A tyrosine flanked by lysines on a helical stretch is the most distinctive residue of this site on Protein yippee-like, from Mesangiospermae. The rest of the site includes a loop of isoleucines and serines that leads to a phenylalanine on a strand. The design was a 91-residue minibinder, and every verdict on its binding came from predicted structures, with nothing measured.

Target sequence: MGRLFVVNLEGQIYSCKFCRTHLALYEDIISKSFHSRHGKAYLFNKVVNVCLGKIEERLMMTGMHTVADIFCVGCGSMVGWKYETAHEKNQKYKEGKSVLERFKVLGPDESSHWGVSHEADAGGSEGDDV

Starting binder: GLYEEIEKEIKEAYRVVASKRFAGHRRFQRNGRAKLRQILRRFQETGDAEAVIKLLEQLRKLVFYADLEEEDADLLYGKIFVIIEDLKELQ

A model of the two together, with the target as the first chain:
């Protein structure tokens, strides 16, 4: 990885949990209802300061997509994935959008992971912030 | 034609929101149905794509704040997206 400019965001910032690099704005959240194998995830209209991994096809419950994992440029941690293409018309709203795993990031209120329920990661189905 | 397809898409979104699938989210279901009736009426009466898109964005916000399960939210975001894209082609 060569030397990259780190974009500094202003507003309600989501940051890499491990190195605090700015990744996204709250205002760019499209959906808080996503999940990975590891818990809650948010779909963002725009994510910055990430590098894409290998683009690969994945068969998801909603159909075939091509995606790439995304990695924080500050520390190299995998923080989510980016949708390159979606095969189904009703899934194309995801194209060009990125998912950040909630477990991998700190929200705008980094001293408090407040949401609706304290047990959000205990298998609950609520779309709460942590 | 495109007009008839858009009308069909709006009616299908209404049917989905009104279904048992969303019965556990009563405030969302009530508000979503009302918004979709408004969307359908505006589309049928005027065909004003910009006005209908604005109403669809309001529906998208209802979905956003409803704390739906992933599959349910994905379904509705997808339907809203398709309708908006088709409305853009109508302009």
């Amino acid at each position: 990885m060569g030397r990259l400019f780190v974009v500094n965001l202003e507003g309600q910032i989501y940051s890499c949990k491990f190195c605090r690099t700015h990744l996204a704005l709250y205002e760019d959240i499209i959906s808080k209802s996503f999940h990975s194998r590891h818990g809650k995830a948010y779909l963002f209209n725009k994510v910055v300061n990430v590098c894409l991994g290998k683009i690969e096809e994945r068969l998801m419950m909603t159909g075939m997509h091509t995606v790439a994992d995304i990695f924080c440029v500050g520390c190299g941690s995998m923080v989510g994935w980016k949708y390159e293409t979606a095969h189904e018309k009703n899934q194309k709203y995801k194209e060009g959008k990125s998912v950040l795993e909630r477990f991998k990031v700190l929200g705008p209120d980094e001293s408090s992971h407040w949401g609706v329920s304290h047990e959000a990661d205990a298998g609950g189905s609520e779309g709460d912030d942590v | 034609g495109l007009y008839e397809e858009i009308e069909k898409e709006i009616k299908e979104a209404y049917r989905v929101v009104a279904s048992k699938r969303f019965a556990g989210h009563r405030r969302f279901q009530r508000n979503g149905r009302a918004k979709l009736r408004q969307i359908l009426r505006r589309f049928q009466e005027t065909g004003d794509a910009e006005a209908v898109i604005k109403l669809l964005e309001q529906l998208r916000k209802l979905v956003f704040y409803a704390d739906l399960e992933e599959e349910d939210a994905d379904l509705l975001y997808g339907k809203i997206f398709v309708i908006i894209e088709d409305l853009k082609e109508l302009q």

The first candidate carried Y77F on the binder's fourth helix. Y77 rested against the target's S31 and Y93 and hydrogen-bonded to the backbone of I30. The mutation was predicted to impair binding. Phenylalanine kept the packing but lost the hydrogen bond, suggesting that the hydroxyl helped hold the target's loop.

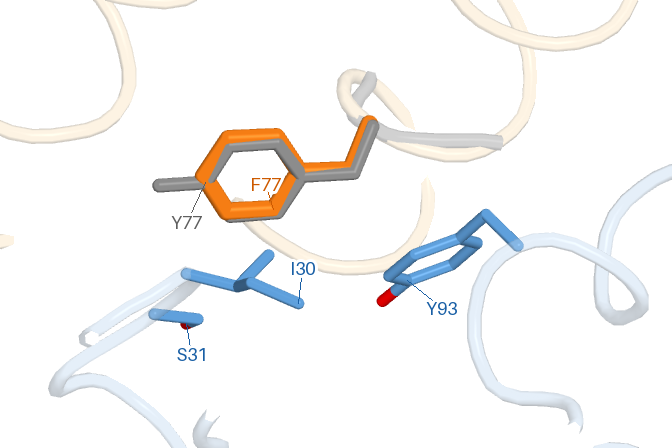
Y77F beside I30, S31 and Y93, with the old side chain gray, the new one orange and target residues blue. These views use one predicted model apiece and draw its polar contacts as dashes; the description keeps to bonds found in a majority of the models.

D74S, on the same helix, replaced an aspartate that hydrogen-bonded to the target's Q91 and Y93 and formed a salt bridge with K94. It came out far behind the starting design in the prediction, and the binder could no longer be placed with confidence. Serine, short and uncharged, probably could not sustain this polar network.

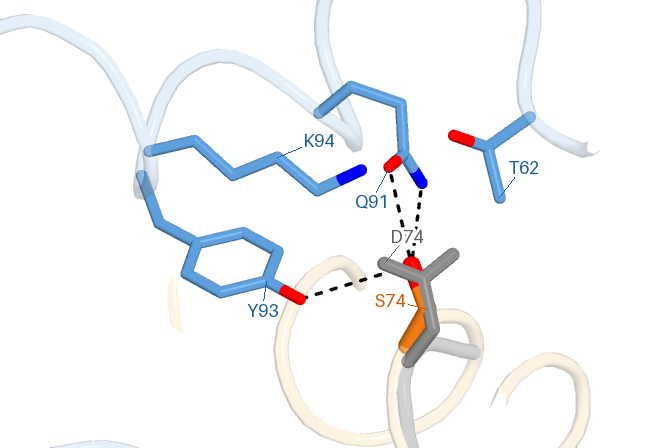
D74S with the target's T62, Q91, Y93 and K94.

On the binder's third helix, F64V changed a ring that lay along target residues I29, I30, S31 and K32. This was predicted to be highly deleterious. No reliable pose emerged, perhaps because valine, although hydrophobic, was too small to cover the loop.

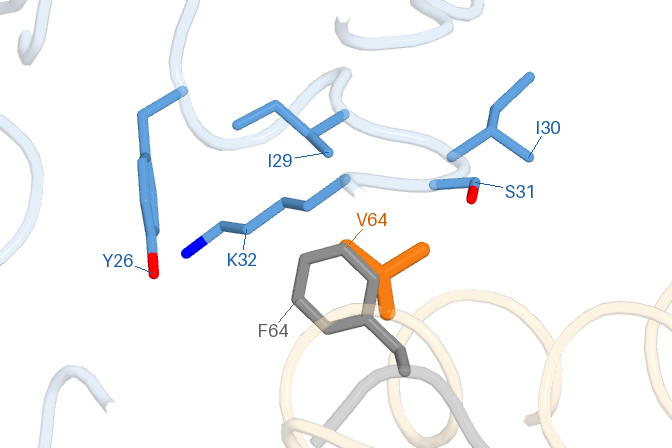
F64V with the target's Y26 and I29 through K32.

F81L altered a fourth-helix residue that leaned on the target's K92 and Y93. The candidate badly underperformed in silico, leaving the binding mode uncertain. A flat ring can lie against both a tyrosine and the hydrocarbon stem of a lysine, which branched leucine may have been unable to imitate.

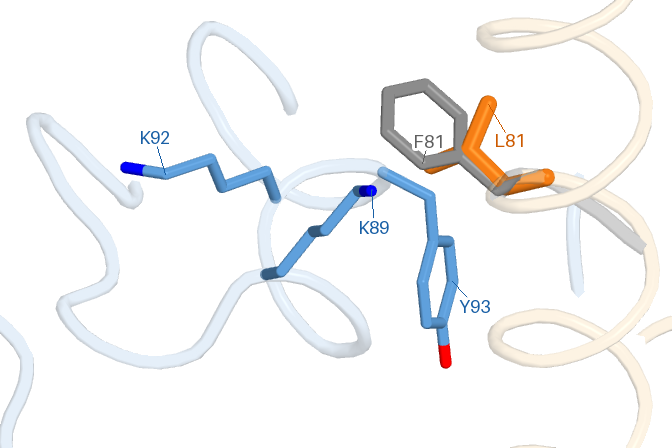
F81L, laid onto the earlier design's pose, with the target's K89, K92 and Y93.

L55D put a charge on the third helix, where the leucine had no steady contact with the target. It was predicted to improve binding, and this candidate became the current lead. The aspartate made no steady contact either, so the interface did not explain the gain.

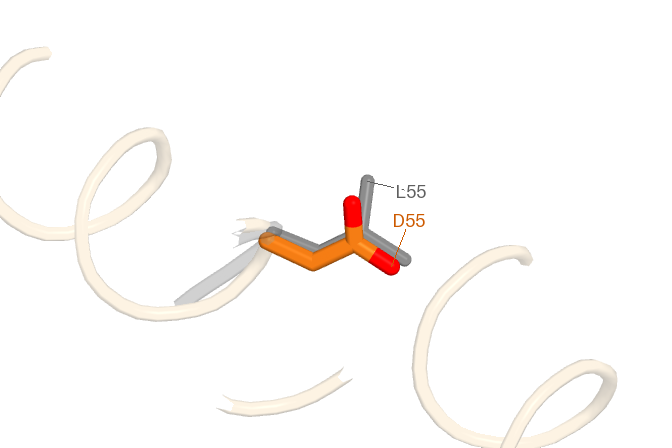
L55D, with no target residue close enough to be drawn.

A51K changed another third-helix residue without a lasting target contact. The mutation was predicted to be neutral relative to the current lead and was not kept. Lysine also stayed clear of the target, which probably left its length and charge with little to act on.

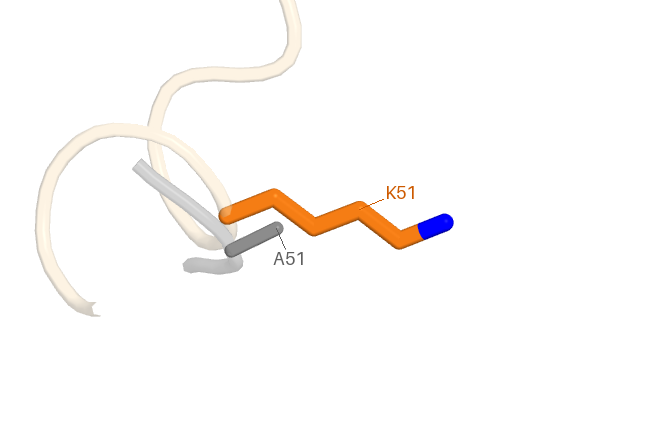
A51K, with no target residue near enough to appear.

D74E lengthened the binder's acidic link to Q91, Y93 and K94 by one methylene group. It was predicted to be very harmful, and no trustworthy complex was found. Taken with the serine result, this suggested that the pocket needed both a carboxylate and the particular reach of aspartate.

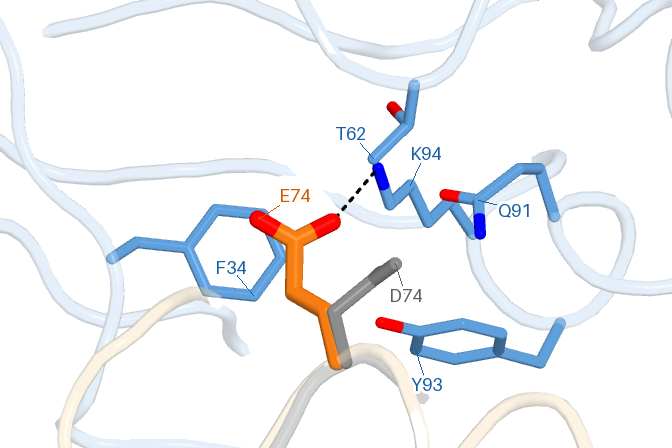
D74E with the target's F34, T62, Q91, Y93 and K94.

Near the start of the fourth helix, E70Y replaced a glutamate that touched the target's S33 and F34 and hydrogen-bonded to H35, including its backbone. The candidate outperformed the current lead in silico and took its place. Tyrosine still packed against S33 and F34 but hydrogen-bonded to K94 instead of H35, while the backbone hydrogen bond between binder L68 and target S33 disappeared. A broad ring against F34, tethered by its hydroxyl, apparently outweighed those losses.

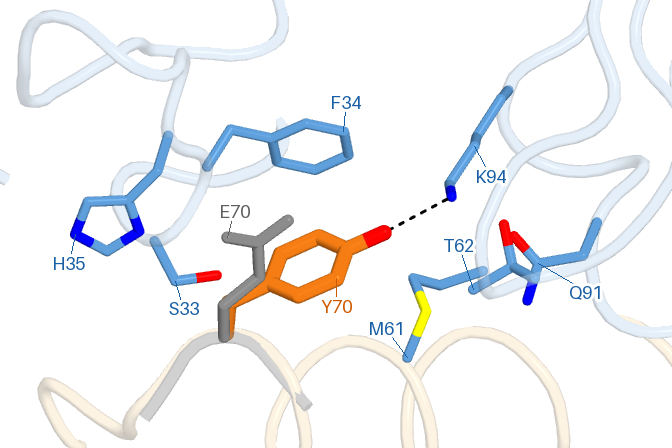
E70Y with the target's S33, F34, H35, M61, T62, Q91 and K94.

One helical turn along, A73M enlarged a residue that only grazed the target's S33. It was predicted to be beneficial and joined L55D/E70Y in the current lead. Methionine reached S31, S33 and F34, the binder's L68 regained its hydrogen bond to S33, and Y77 shifted its packing from S31 to I30. The flexible, nonpolar side chain probably filled space that alanine had left empty.

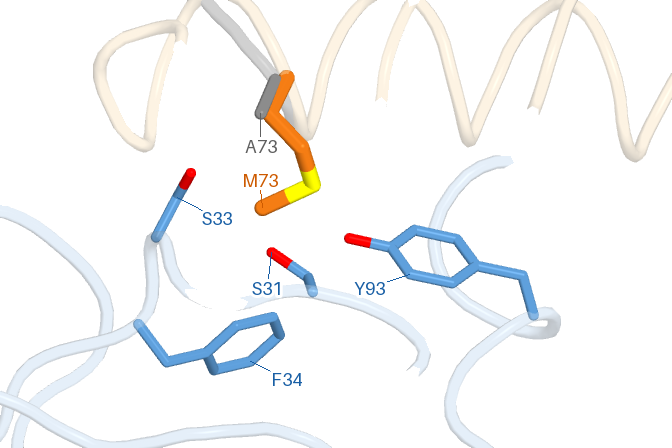
A73M with the target's S31, S33, F34 and Y93.

F81M tested that same side chain in place of the binder's ring against K92 and Y93. The mutation was predicted to impair binding severely, and the model settled on no dependable pose. As with leucine, hydrophobicity without a flat aromatic face seemed insufficient here.

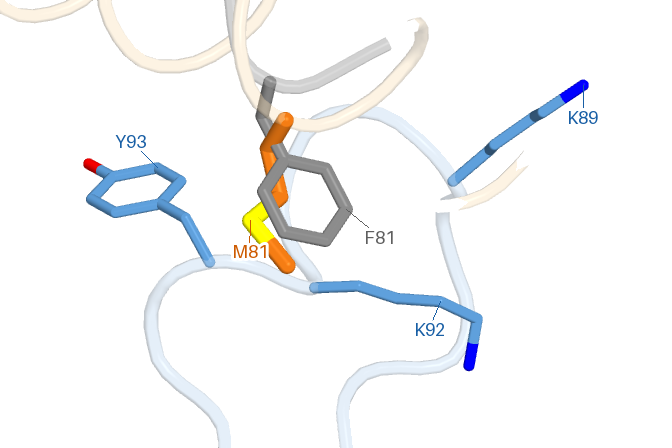
F81M with the target's K89, K92 and Y93.

F64H exchanged the binder's phenyl ring, now resting on I29, I30 and S31, for an imidazole. In the prediction it fell far behind the current lead, with no convincing docked arrangement. Histidine is aromatic but smaller and more polar, and so was probably a poor partner for the isoleucines.

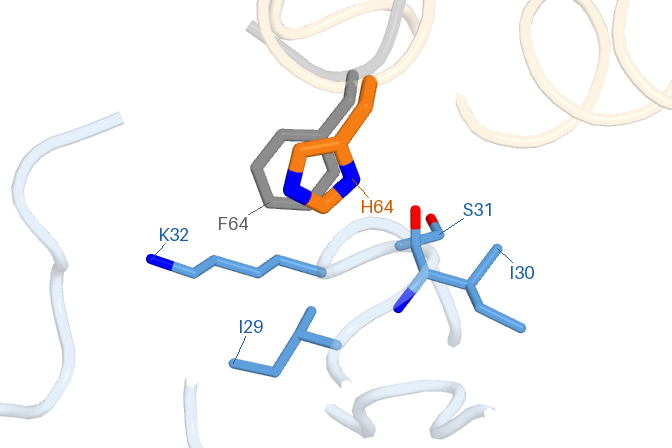
F64H with the target's I29, I30, S31 and K32.

F81Y added a hydroxyl to the ring that met the target's K92 and Y93. It was predicted to be harmless but no better, so F81 stayed. Tyrosine preserved the same packing. Set beside leucine and methionine, it supported the inference that the aromatic ring was what this position required.

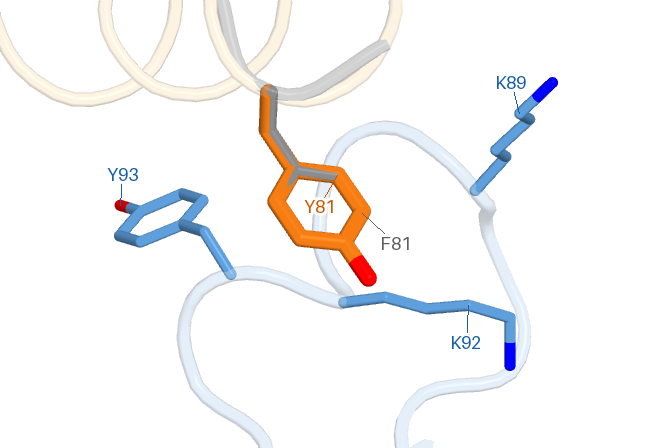
F81Y with the target's K89, K92 and Y93.

G78M introduced a side chain on the fourth helix where glycine just brushed the target's N90 and Y93. This was predicted to be strongly deleterious, and the binder's placement became unreliable. The helix probably passed too close to the target here to make room for methionine. A light contact can signal a tight fit as well as a gap.

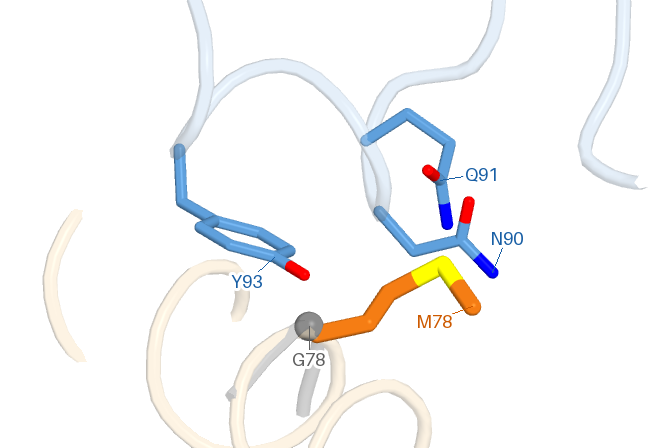
G78M, laid onto the earlier design's pose, with the target's N90, Q91 and Y93.

F64Q substituted an amide for the binder's ring over I29, I30 and S31. The candidate underperformed the current lead in silico, though it kept a defined pose. Glutamine packed only on I30 and hydrogen-bonded to the backbone of I29. That bond may have partly offset the lost nonpolar coverage, explaining a milder setback than with valine or histidine.

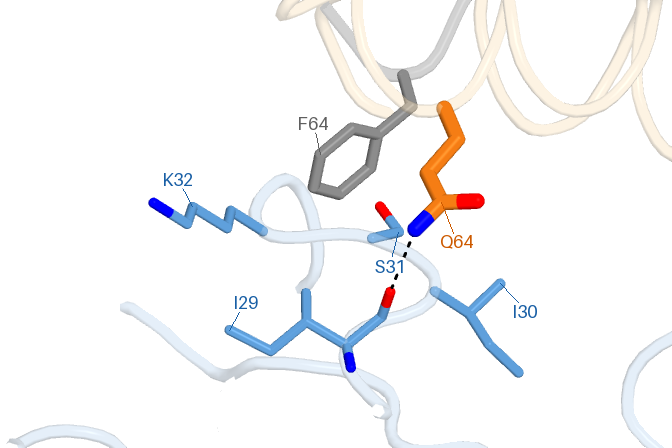
F64Q with the target's I29, I30, S31 and K32.

In the loop before the binder's fourth helix, E69Q removed the charge from a residue that scarcely met the target's S33. Predicted binding was essentially unchanged, and the mutation was not adopted. Glutamine made the same glancing contact, suggesting that the charge contributed little.

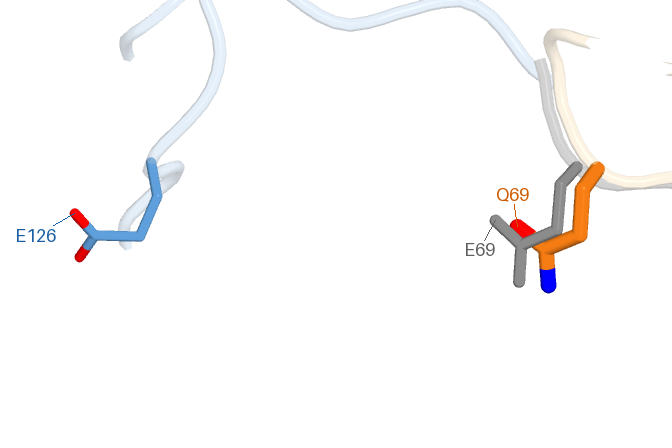
E69Q with the target's E126.

E69D kept the charge of that glutamate at the fringe of S33 but shortened its reach. It came out level with the current lead in the prediction, and E69 remained. Aspartate also only skimmed S33, so side-chain length seemed to matter little as well.

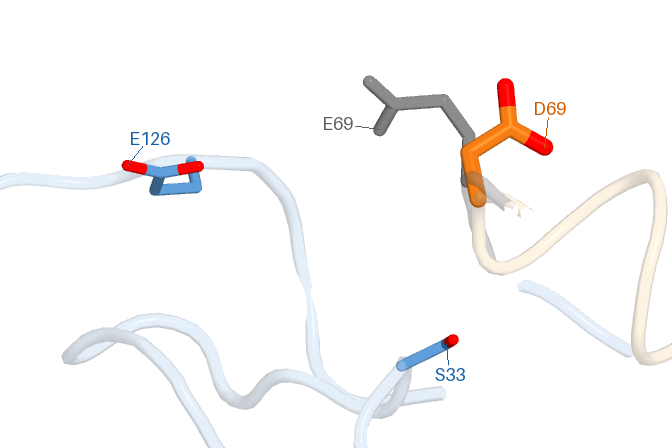
E69D with the target's S33 and E126.

E71L changed a fourth-helix glutamate that had touched the target's M61 in the starting design but had no steady contact in the current lead. The mutation was predicted to be neutral and was left out. Leucine did pack against M61, but this peripheral contact apparently added little.

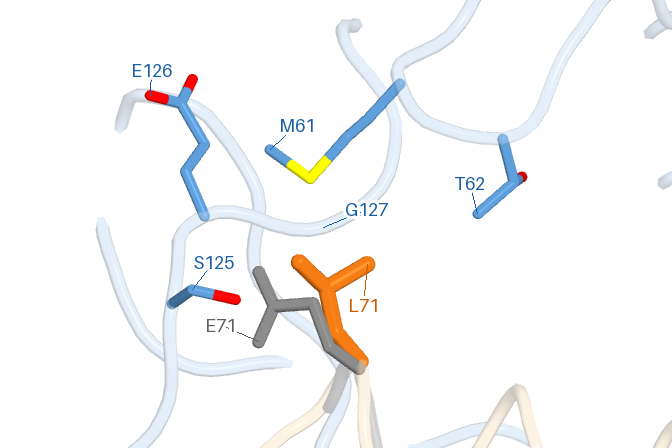
E71L with the target's M61, T62, S125, E126 and G127.

Y70L replaced the binder's tyrosine, which by now packed on S33, F34 and T62 and hydrogen-bonded to K94. It was predicted to be very harmful, yielding no credible pose. Both glutamate and tyrosine had combined packing with hydrogen bonding here, so leucine's shorter reach and lack of a polar tip were plausible causes.

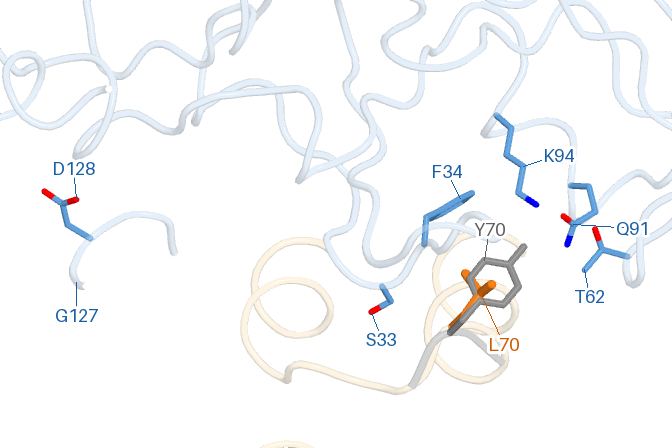
Y70L with the target's S33, F34, T62, Q91, K94, G127 and D128.

The best design overall was therefore L55D/E70Y/A73M. It came out far ahead of the starting design in the prediction, and its interface was modelled with confidence.

Final binder: GLYEEIEKEIKEAYRVVASKRFAGHRRFQRNGRAKLRQILRRFQETGDAEAVIKDLEQLRKLVFYADLEYEDMDLLYGKIFVIIEDLKELQ

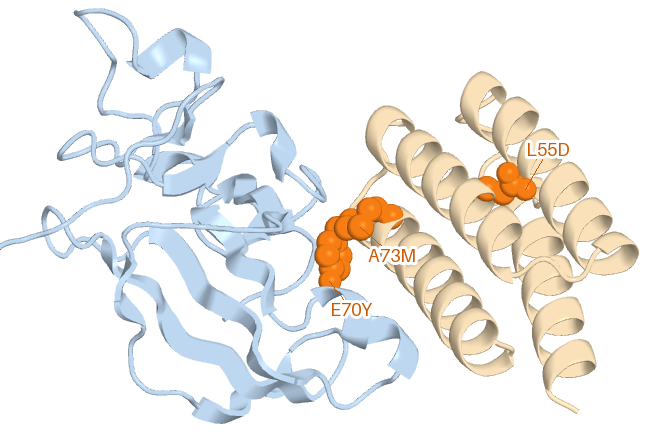
The whole final complex, with the target pale blue, the binder pale orange and side chains that differ from the start as orange spheres.

The predictions favored a binder that spanned the target's I29 to F34 segment and its K89 to K94 helix, mostly with one helix of its own. At the polar center, they called for aspartate at binder position 74 to engage Q91, Y93 and K94. Around it they favored aromatic rings: phenylalanine at 64 over the isoleucines, tyrosine at 70 between F34 and K94, tyrosine at 77 for its hydrogen bond to the I30 backbone, and phenylalanine or tyrosine at 81 against K92 and Y93. Methionine was preferred to alanine at 73, against S31, S33 and F34.

The binder's L68 hydrogen bond to S33, V82 packing on K89 and N90, and D86 salt bridge with K89 completed the modelled interface, though those residues were never varied. Positions 51, 69 and 71 tolerated the substitutions tried, and aspartate was favored at 55 for reasons the contacts did not reveal. The predictions argued against replacing the rings with aliphatic or smaller polar side chains, removing the hydroxyl at 77, shortening or lengthening D74, and adding bulk at G78.